Researcher: The target is the addiction module toxin RelE from the Patescibacteria group: MINIMQIILRPSFKKGYKKLSKRLQEKADQKLTIFVGEPFAKILNNHELHDEYAGCRSVNVTGDCRAIYYMKGSVAVFIRIGTHSELFGR

The starting antibody Fv is: VH: EVQLVQSGAEVKKPGESLKISCKGSGYSLEARYIGWVRQMPGKGLEWMGIIDGGLAIIRYSPSFQGQVTISADKSITTAYLQWSSLKASDTAMYYCARHRLLSGKIYWGQGTLVTVSS VL: DIVMTQTPLSSPVTLGQPASISCRSSQSVSGGFNLLSFSWLQQRPGQPPRLLIYDISNRFSGVPDRFSGSGAGTDFTLKISRVEAEDVGVYYCMQTTINQSTFGGGTKVEIK

The predicted pose of the binder on its target:
């Protein structure tokens, strides 16, 4: 049995997810499925964030759509999902 | 829209093997987070297990561990439920369901009736 | 393992009157180590289950607004504000994680 990452989805993440197109929601489901089994899989481009998201990390849903999380102990807490422009404003 | 299409009804004898299928159609072709559910005649819903074909993660309910095999094909478009040796008590309706983990949405297959009698 | 206790087992209702179905989980839905979602399903006679409410209170596409879900922690409720003939069937609560799903025992809604 592979060690599975535990996750929590904050209301802010769920709100952003609900705004995504059906296609992007399917992509997000697929990427988070990969994340829970292999959080650092290359396809996720899992990396640290800085500035307003210091202490958080980003995973790619698509090249433009990202999911943002932070670790609380051994649990990944997802706080935002959206396009790069929506999340970072630049 | 997501549709799950299951294989047709089966009439079998005790001791025979059986493999039934659940295929995603339309815009979602991947057998990701497909759960299998048994409903015995006149009874409620029983979770049998779940598969993520992309990660090769399979979980069984303790009641069904070792009793059935859940699998998916290489392309991860079809999930399967199979028995190596059917019993009369396996007579039931079997549903597959695709779970959208992030939204909590669930899409149900039409069911496959399995009748096992001598 | 999560146990879902659903009440009542049977809910005979006069047409046009409200119905209320309760579901209690043995563990909190709001947290933990797994993705946990809470749903209500409807199964009309001779049909597969269909999703009514997902993520506690969201109506699925095509579900009339007479259906509403609420709850928190371990206690959840499905309400039908005005029961119609097409609402006859069995209703299930359901919890889902990446490892397992758990169903309540079902509540049969019928017209008396």
């Amino acid at each position: 049995m592979i060690n599975i990452m535990q996750i929590i989805l904050r209301p802010s993440f769920k709100k952003g997810y609900k705004k995504l197109s059906k296609r992007l929601q399917e992509k997000a489901d697929q990427k988070l499925t990969i994340f829970v089994g292999e959080p650092f899989a290359k396809i996720l481009n899992n990396h640290e964030l800085h500035d307003e998201y210091a202490g958080c990390r980003s995973v790619n849903v698509t090249g433009d759509c990202r999911a943002i999380y932070y670790m609380k102990g051994s649990v990944a807490v997802f706080i935002r999902i959206g396009t790069h422009s929506e999340l970072f404003g630049r | 829209e997501v549709q799950l299409v299951q294989s047709g009804a089966e009439v079998k004898k005790p001791g025979e093997s059986l493999k039934i299928s659940c295929k995603g159609s339309g815009y979602s072709l991947e057998a990701r987070y497909i759960g299998w559910v048994r409903q015995m005649p006149g009874k409620g819903l029983e979770w049998m297990g779940i598969i993520d074909g992309g990660l090769a993660i399979i979980r069984y309910s303790p009641s069904f561990q070792g009793q059935v095999t859940i699998s998916a094909d290489k392309s991860i478009t079809t999930a399967y439920l199979q028995w190596s040796s059917l019993k009369a008590s396996d007579t039931a309706m079997y549903y597959c369901a695709r779970h959208r983990l992030l939204s909590g949405k669930i899409y149900w297959g039409q069911g496959t009736l399995v009748t096992v009698s001598s | 393992d999560i146990v879902m206790t659903q009440t009542p087992l049977s809910s005979p209702v006069t047409l046009g009157q409200p119905a209320s179905i309760s579901c209690r989980s043995s563990q909190s839905v709001s947290g933990g180590f797994n993705l946990l979602s809470f749903s209500w399903l409807q199964q009309r006679p001779g049909q597969p289950p269909r999703l009514l409410i997902y993520d506690i209170s969201n109506r699925f596409s095509g579900v009339p607004d007479r259906f509403s879900g609420s709850g928190a922690g371990t206690d959840f409720t499905l309400k039908i504000s005005r029961v119609e003939a097409e609402d006859v069937g069995v209703y299930y609560c359901m919890q889902t994680t990446i490892n397992q799903s758990t169903f309540g025992g079902g509540t049969k809604v019928e017209i008396k």

Where do they meet?

Modeller: Numbering each chain sequentially, the site spans the target's N-terminal stretch, including strand residues I7 and L9, and helices bearing K14, Y17, D29 and T33. All structures here are computed rather than measured, and each binding change is a prediction model's assessment of that mutant's interface.

Researcher: What does L to M at VL position 35 do?

Modeller: Predicted binding is about the same, so the parent stays. This CDR-L1 leucine rests against target I7 and L9. Methionine is similarly hydrophobic, which may explain the tolerance, but its placement is uncertain.

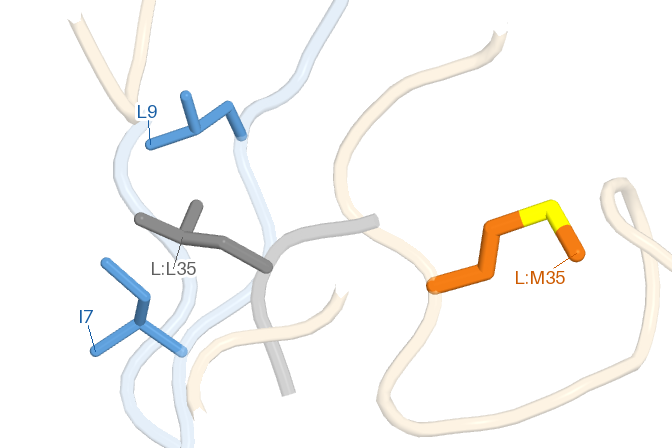
VL L to M at position 35, overlaid on the parent's pose near target I7 and L9, with the old side chain gray, the new orange and target residues blue. The close-ups each come from a single predicted structure, whose polar contacts are dashed; a bond that most other predictions lack is treated as absent in the text.

Researcher: And D to F at VL position 55?

Modeller: That mutant is predicted to bind worse. The CDR-L2 aspartate forms a salt bridge with target K14. No reliable pose emerges for phenylalanine, but it cannot supply that charge.

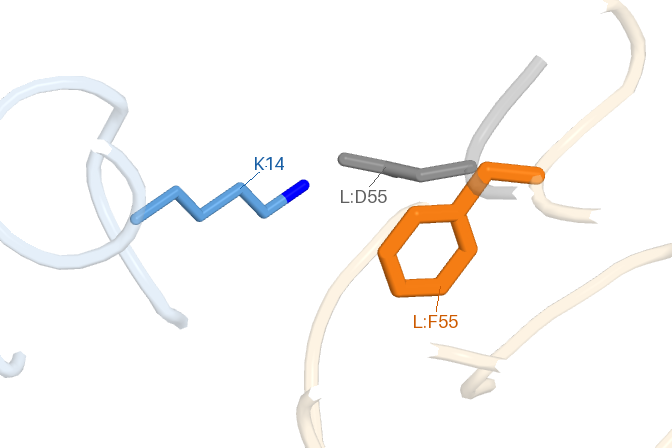
VL D to F at position 55, with target K14.

Researcher: What about D to Q there?

Modeller: It underperforms in silico, also with uncertain geometry. Glutamine is polar but neutral, so both edits suggest that target K14 wants a negative partner.

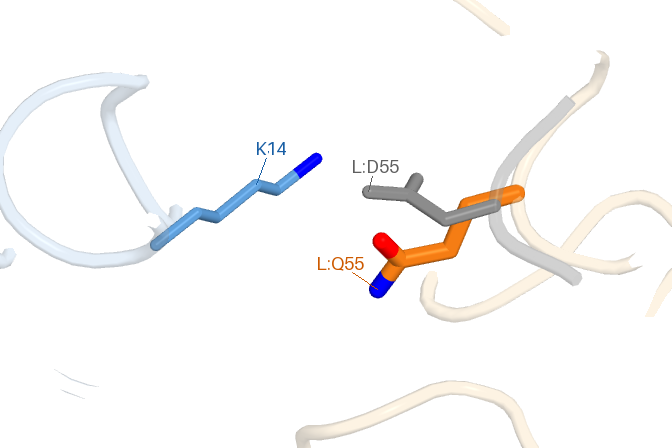
VL D to Q at position 55, with target K14.

Researcher: How does D to H at VH position 52 fare?

Modeller: Predicted affinity increases, and this becomes the parent. The CDR-H2 aspartate lies against target T33, whereas histidine has no consistent contact. Elsewhere, VH R100 gains a hydrogen bond to target Y17 and VH L101 meets target L32, while VL L35 loses its packing with target I7 and L9. The benefit may be indirect.

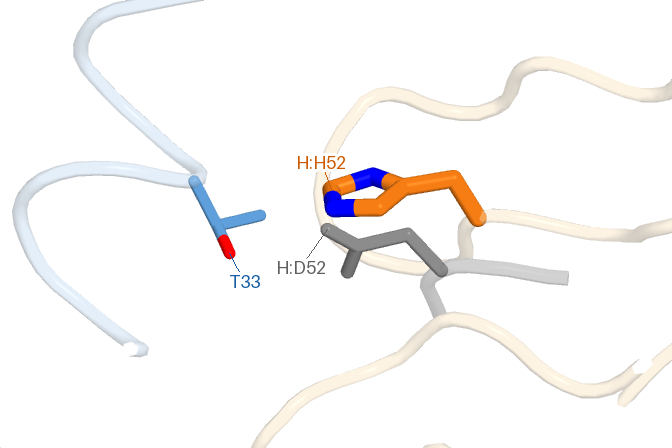
VH D to H at position 52, with target T33.

Researcher: Take three VH edits together: E to H at position 30, R to N at 100 and S to D at 103.

Modeller: Predicted binding is far weaker. In the parent, VH E30 hydrogen-bonds to target Q30, VH R100 bonds to target Y17 and pairs with target D29, and VH S103 touches that same tyrosine. The mutant has no dependable pose. Removing a positive charge and adding a negative one near target D29 could be costly, but no edit is isolated.

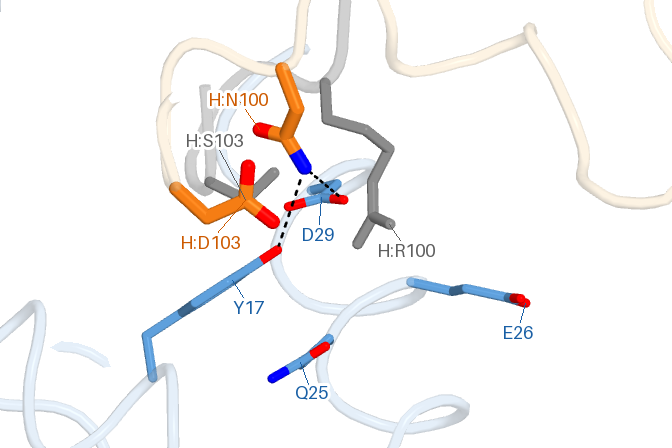
VH R to N at position 100 and S to D at 103, with target Y17, Q25, E26 and D29.

Researcher: And G to N at VH position 104?

Modeller: The calculation disfavors it. This CDR-H3 glycine has no stable target contact and the mutant's pose is unclear, so contacts don't explain the loss.

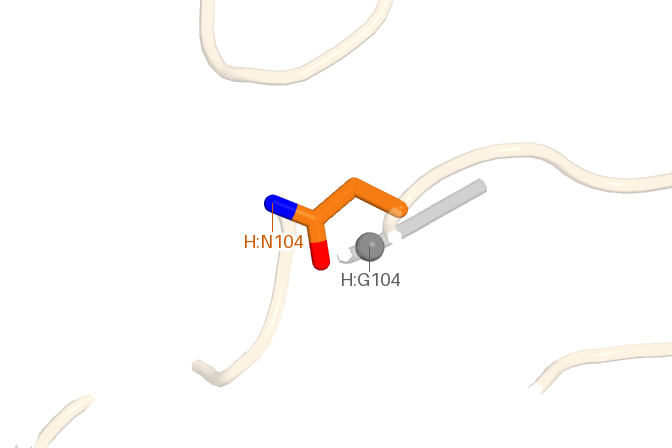
VH G to N at position 104, with no target residue close enough to draw.

Researcher: What happens with L to M at VH position 102?

Modeller: Predicted affinity decreases. This CDR-H3 leucine nestles among target L9, F13, Y17, A28, D29 and L32, a largely hydrophobic pocket. Methionine cannot be placed reliably; its flexible, unbranched chain may fit less snugly.

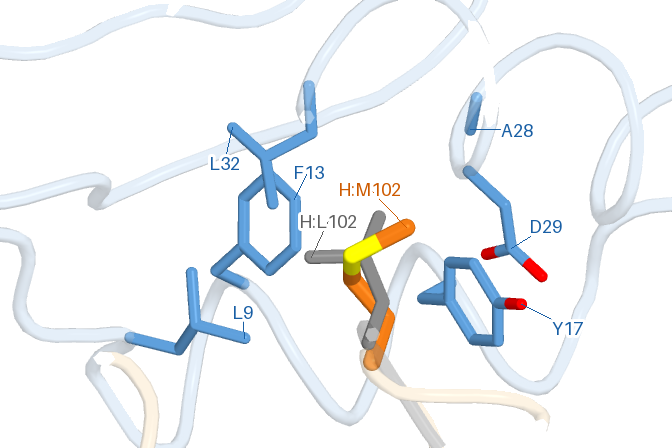
VH L to M at position 102, with target L9, F13, Y17, A28, D29 and L32.

Researcher: And L to Y at that position?

Modeller: It is roughly level in silico, and the parent keeps leucine. The pose shifts, with tyrosine against target I7, L9, Y17, D29 and L32. VL N58 gains a hydrogen bond to target K18, while VH L55, R100 and L101 lose contacts. The gains and losses may cancel.

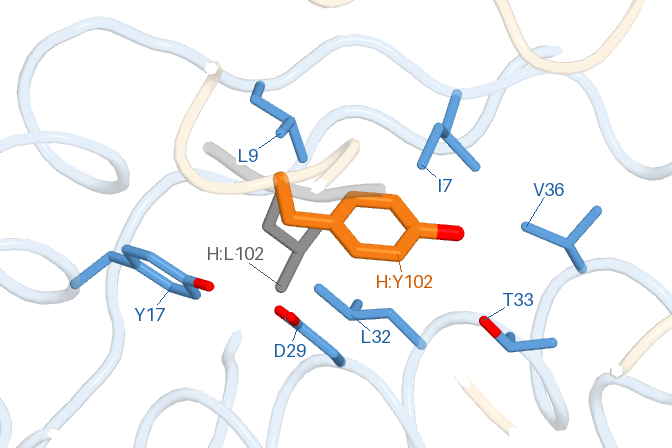
VH L to Y at position 102, with target residues including I7, L9, Y17, D29 and L32.

Researcher: What about N to S at VL position 34?

Modeller: This mutant outperforms the parent in silico and replaces it. The CDR-L1 asparagine sits against target Q6, while serine only grazes target Q6 and I7. A smaller residue may ease the loop's fit, though the contacts offer no clear reason.

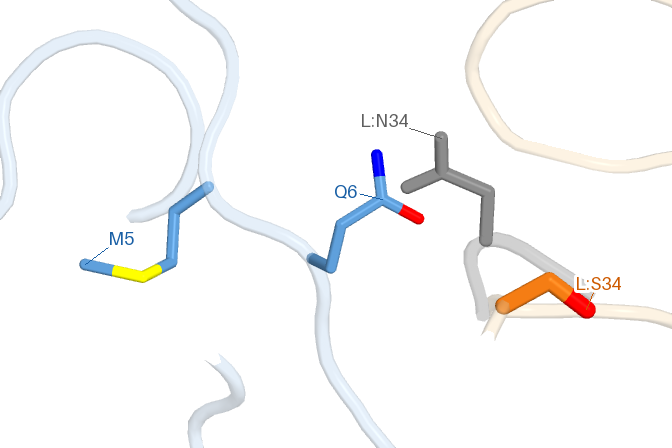
VL N to S at position 34, with target M5 and Q6.

Researcher: How about L to H at VH position 102?

Modeller: It is predicted to bind far worse, with no trustworthy pose. The pocket around target L9, F13 and L32 holds leucine and tolerates tyrosine, so histidine's polarity is a likelier problem than its size.

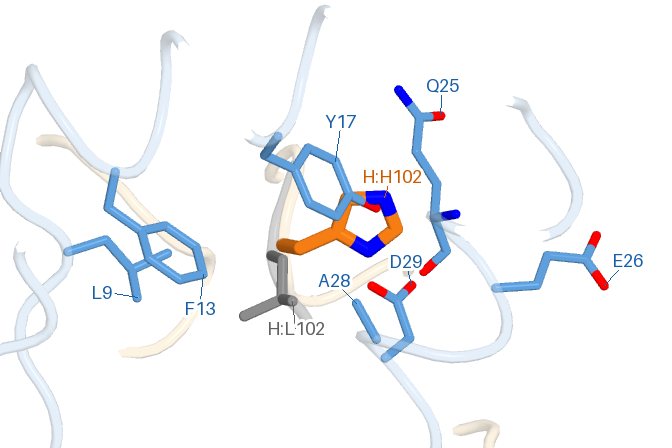
VH L to H at position 102, overlaid on the parent's pose near target L9, F13, Y17 and D29.

Researcher: And F to D at VL position 33?

Modeller: Predicted affinity is essentially unchanged, so phenylalanine stays. Either residue merely brushes target I8, which probably explains why such different chemistry matters little.

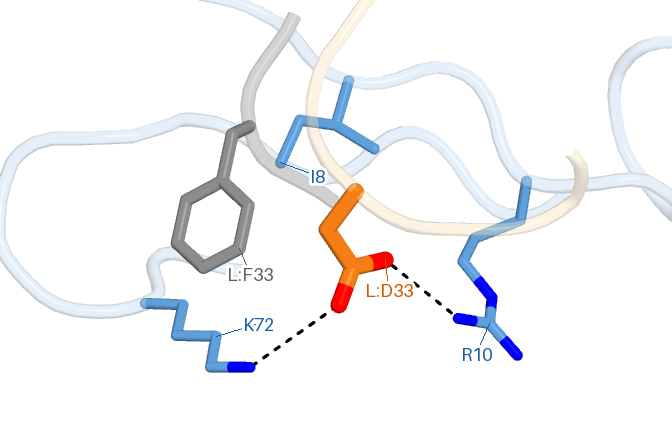
VL F to D at position 33, with the parent overlaid on the new pose near target I8, R10 and K72.

Researcher: What of A to G at VH position 56, combined with G to D at VL position 32 and L to P at VL position 35?

Modeller: Predicted binding is far stronger, and all three carry forward. Where glycine skims target V75, VL D32 forms salt bridges with target R10 and K72. VH position 56 has no persistent contact either way, and VL P35 gives up leucine's faint touch on target Q6 and I7. New packing joins VH R100 to target D29, VH L101 to target I7 and VL L36 to target L9. The salt bridges are a plausible contributor, but the credit belongs to the set.

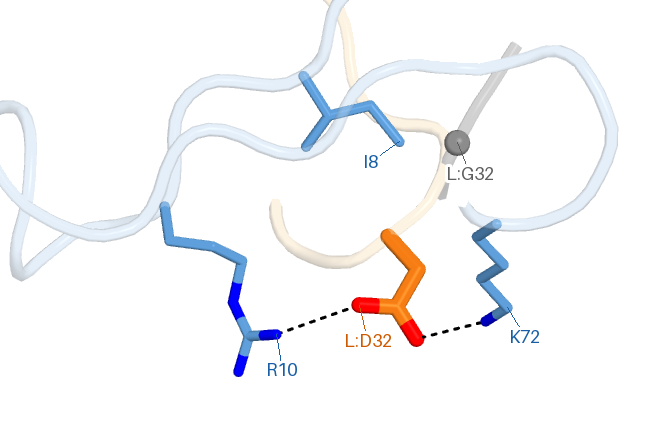
VL G to D at position 32, with target I8, R10 and K72.

Researcher: What does I to T at VL position 98 do?

Modeller: It underperforms in silico. The CDR-L3 isoleucine presses against target I4 and V36, while threonine only lightly meets target I4 through I7. The smaller, more polar residue probably covers this hydrophobic patch poorly.

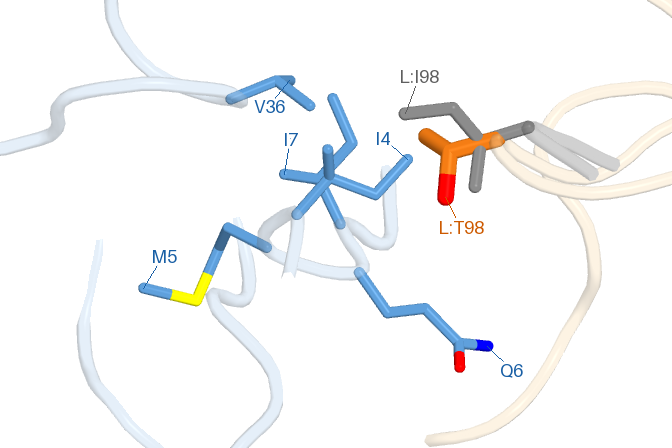
VL I to T at position 98, with target I4, M5, Q6, I7 and V36.

Researcher: Suppose that edit comes with L to S at VH position 55 and I to L at VH position 57.

Modeller: The combination is disfavored by the calculation. VL T98 now hydrogen-bonds to the target M5 backbone and touches target Q6. VH position 55 trades target T33 for G37, and VH position 57 trades target I2 for G37 while keeping I4. VH R32 and R100 lose salt bridges to target E26, which may outweigh the new bond, though no single edit can be blamed.

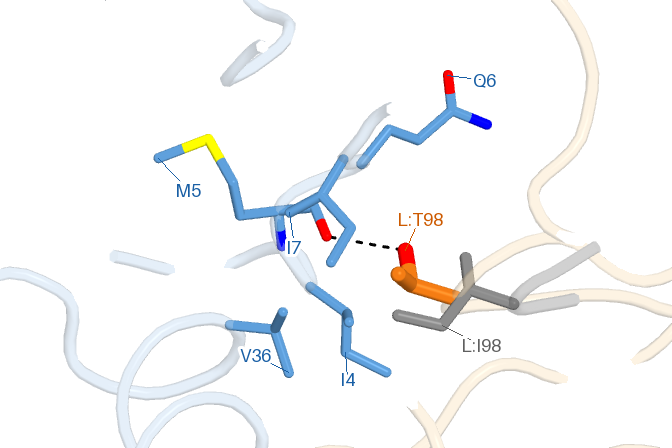
VL I to T at position 98 in the combined mutant, with target I4, M5, Q6, I7 and V36.

Researcher: And L to S at VH position 55 alone?

Modeller: Predicted affinity decreases sharply. The CDR-H2 leucine leans on target T33, but serine finds no lasting partner. VH Y33 and H52 gain packing, yet the salt bridges to target E26 disappear, as does VL L36's backbone hydrogen bond to target K14. Leucine may help seat the wider interface.

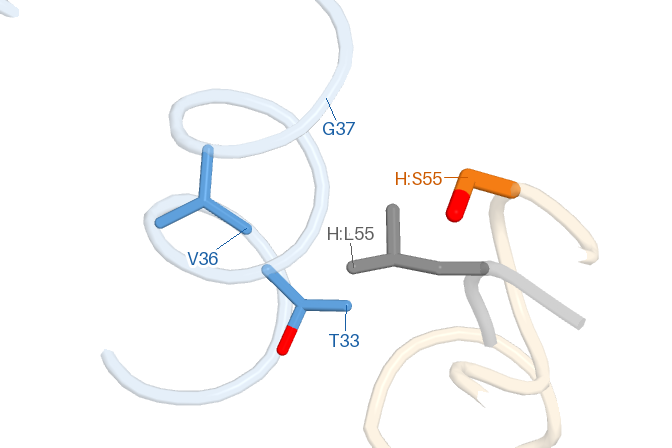
VH L to S at position 55, with target T33, V36 and G37.

Researcher: What about Y to L at VH position 33?

Modeller: Predicted binding is weaker. The CDR-H1 tyrosine has no regular contact, while leucine reaches target T33, and CDR-H3 gains backbone hydrogen bonds to target D29. However, VH L55 loses target T33, VH A31 loses target D29 and VH R32 loses its bridge to target E26. The new contacts seem to displace more useful ones.

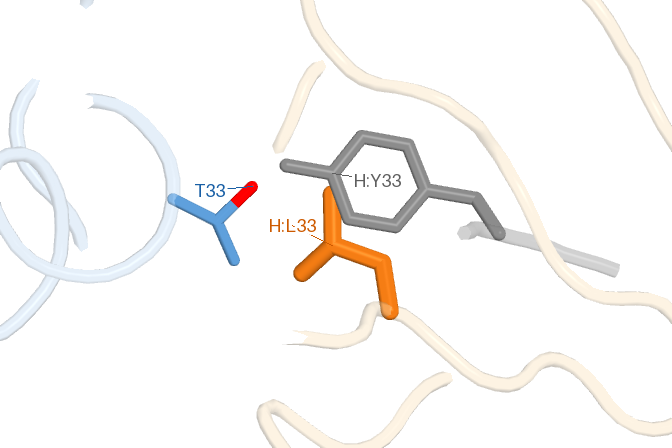
VH Y to L at position 33, with target T33.

Researcher: Which design is best overall?

Modeller: The one with D to H at VH position 52, A to G at VH 56, G to D at VL 32, N to S at VL 34 and L to P at VL 35. It has a confidently modelled interface and is predicted to bind far better than the start: VH: EVQLVQSGAEVKKPGESLKISCKGSGYSLEARYIGWVRQMPGKGLEWMGIIHGGLGIIRYSPSFQGQVTISADKSITTAYLQWSSLKASDTAMYYCARHRLLSGKIYWGQGTLVTVSS VL: DIVMTQTPLSSPVTLGQPASISCRSSQSVSGDFSPLSFSWLQQRPGQPPRLLIYDISNRFSGVPDRFSGSGAGTDFTLKISRVEAEDVGVYYCMQTTINQSTFGGGTKVEIK

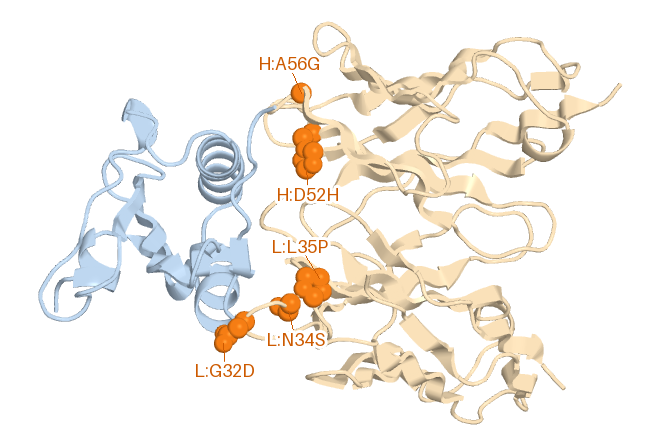
The final complex, with the target pale blue, the binder pale orange and side chains that differ from the start as orange spheres.

Researcher: So what does this target want from a binder?

Modeller: The predictions favor hydrophobic anchors: leucine at VH 102 in the pocket around target L9, F13 and L32, leucine at VH 55 on target T33, and isoleucine at VL 98 on target I4 and V36. Around these they favor complementary charges, with VH R32 and R100 facing the acidic patch of target E26 and D29, and VL D55 facing target K14. VL D32 pairs with target R10 and K72, though its support comes only from a combined mutant. They argue against making those anchors small and polar, putting histidine or methionine at VH 102, neutralizing VL D55, or introducing leucine at VH 33 or asparagine at VH 104.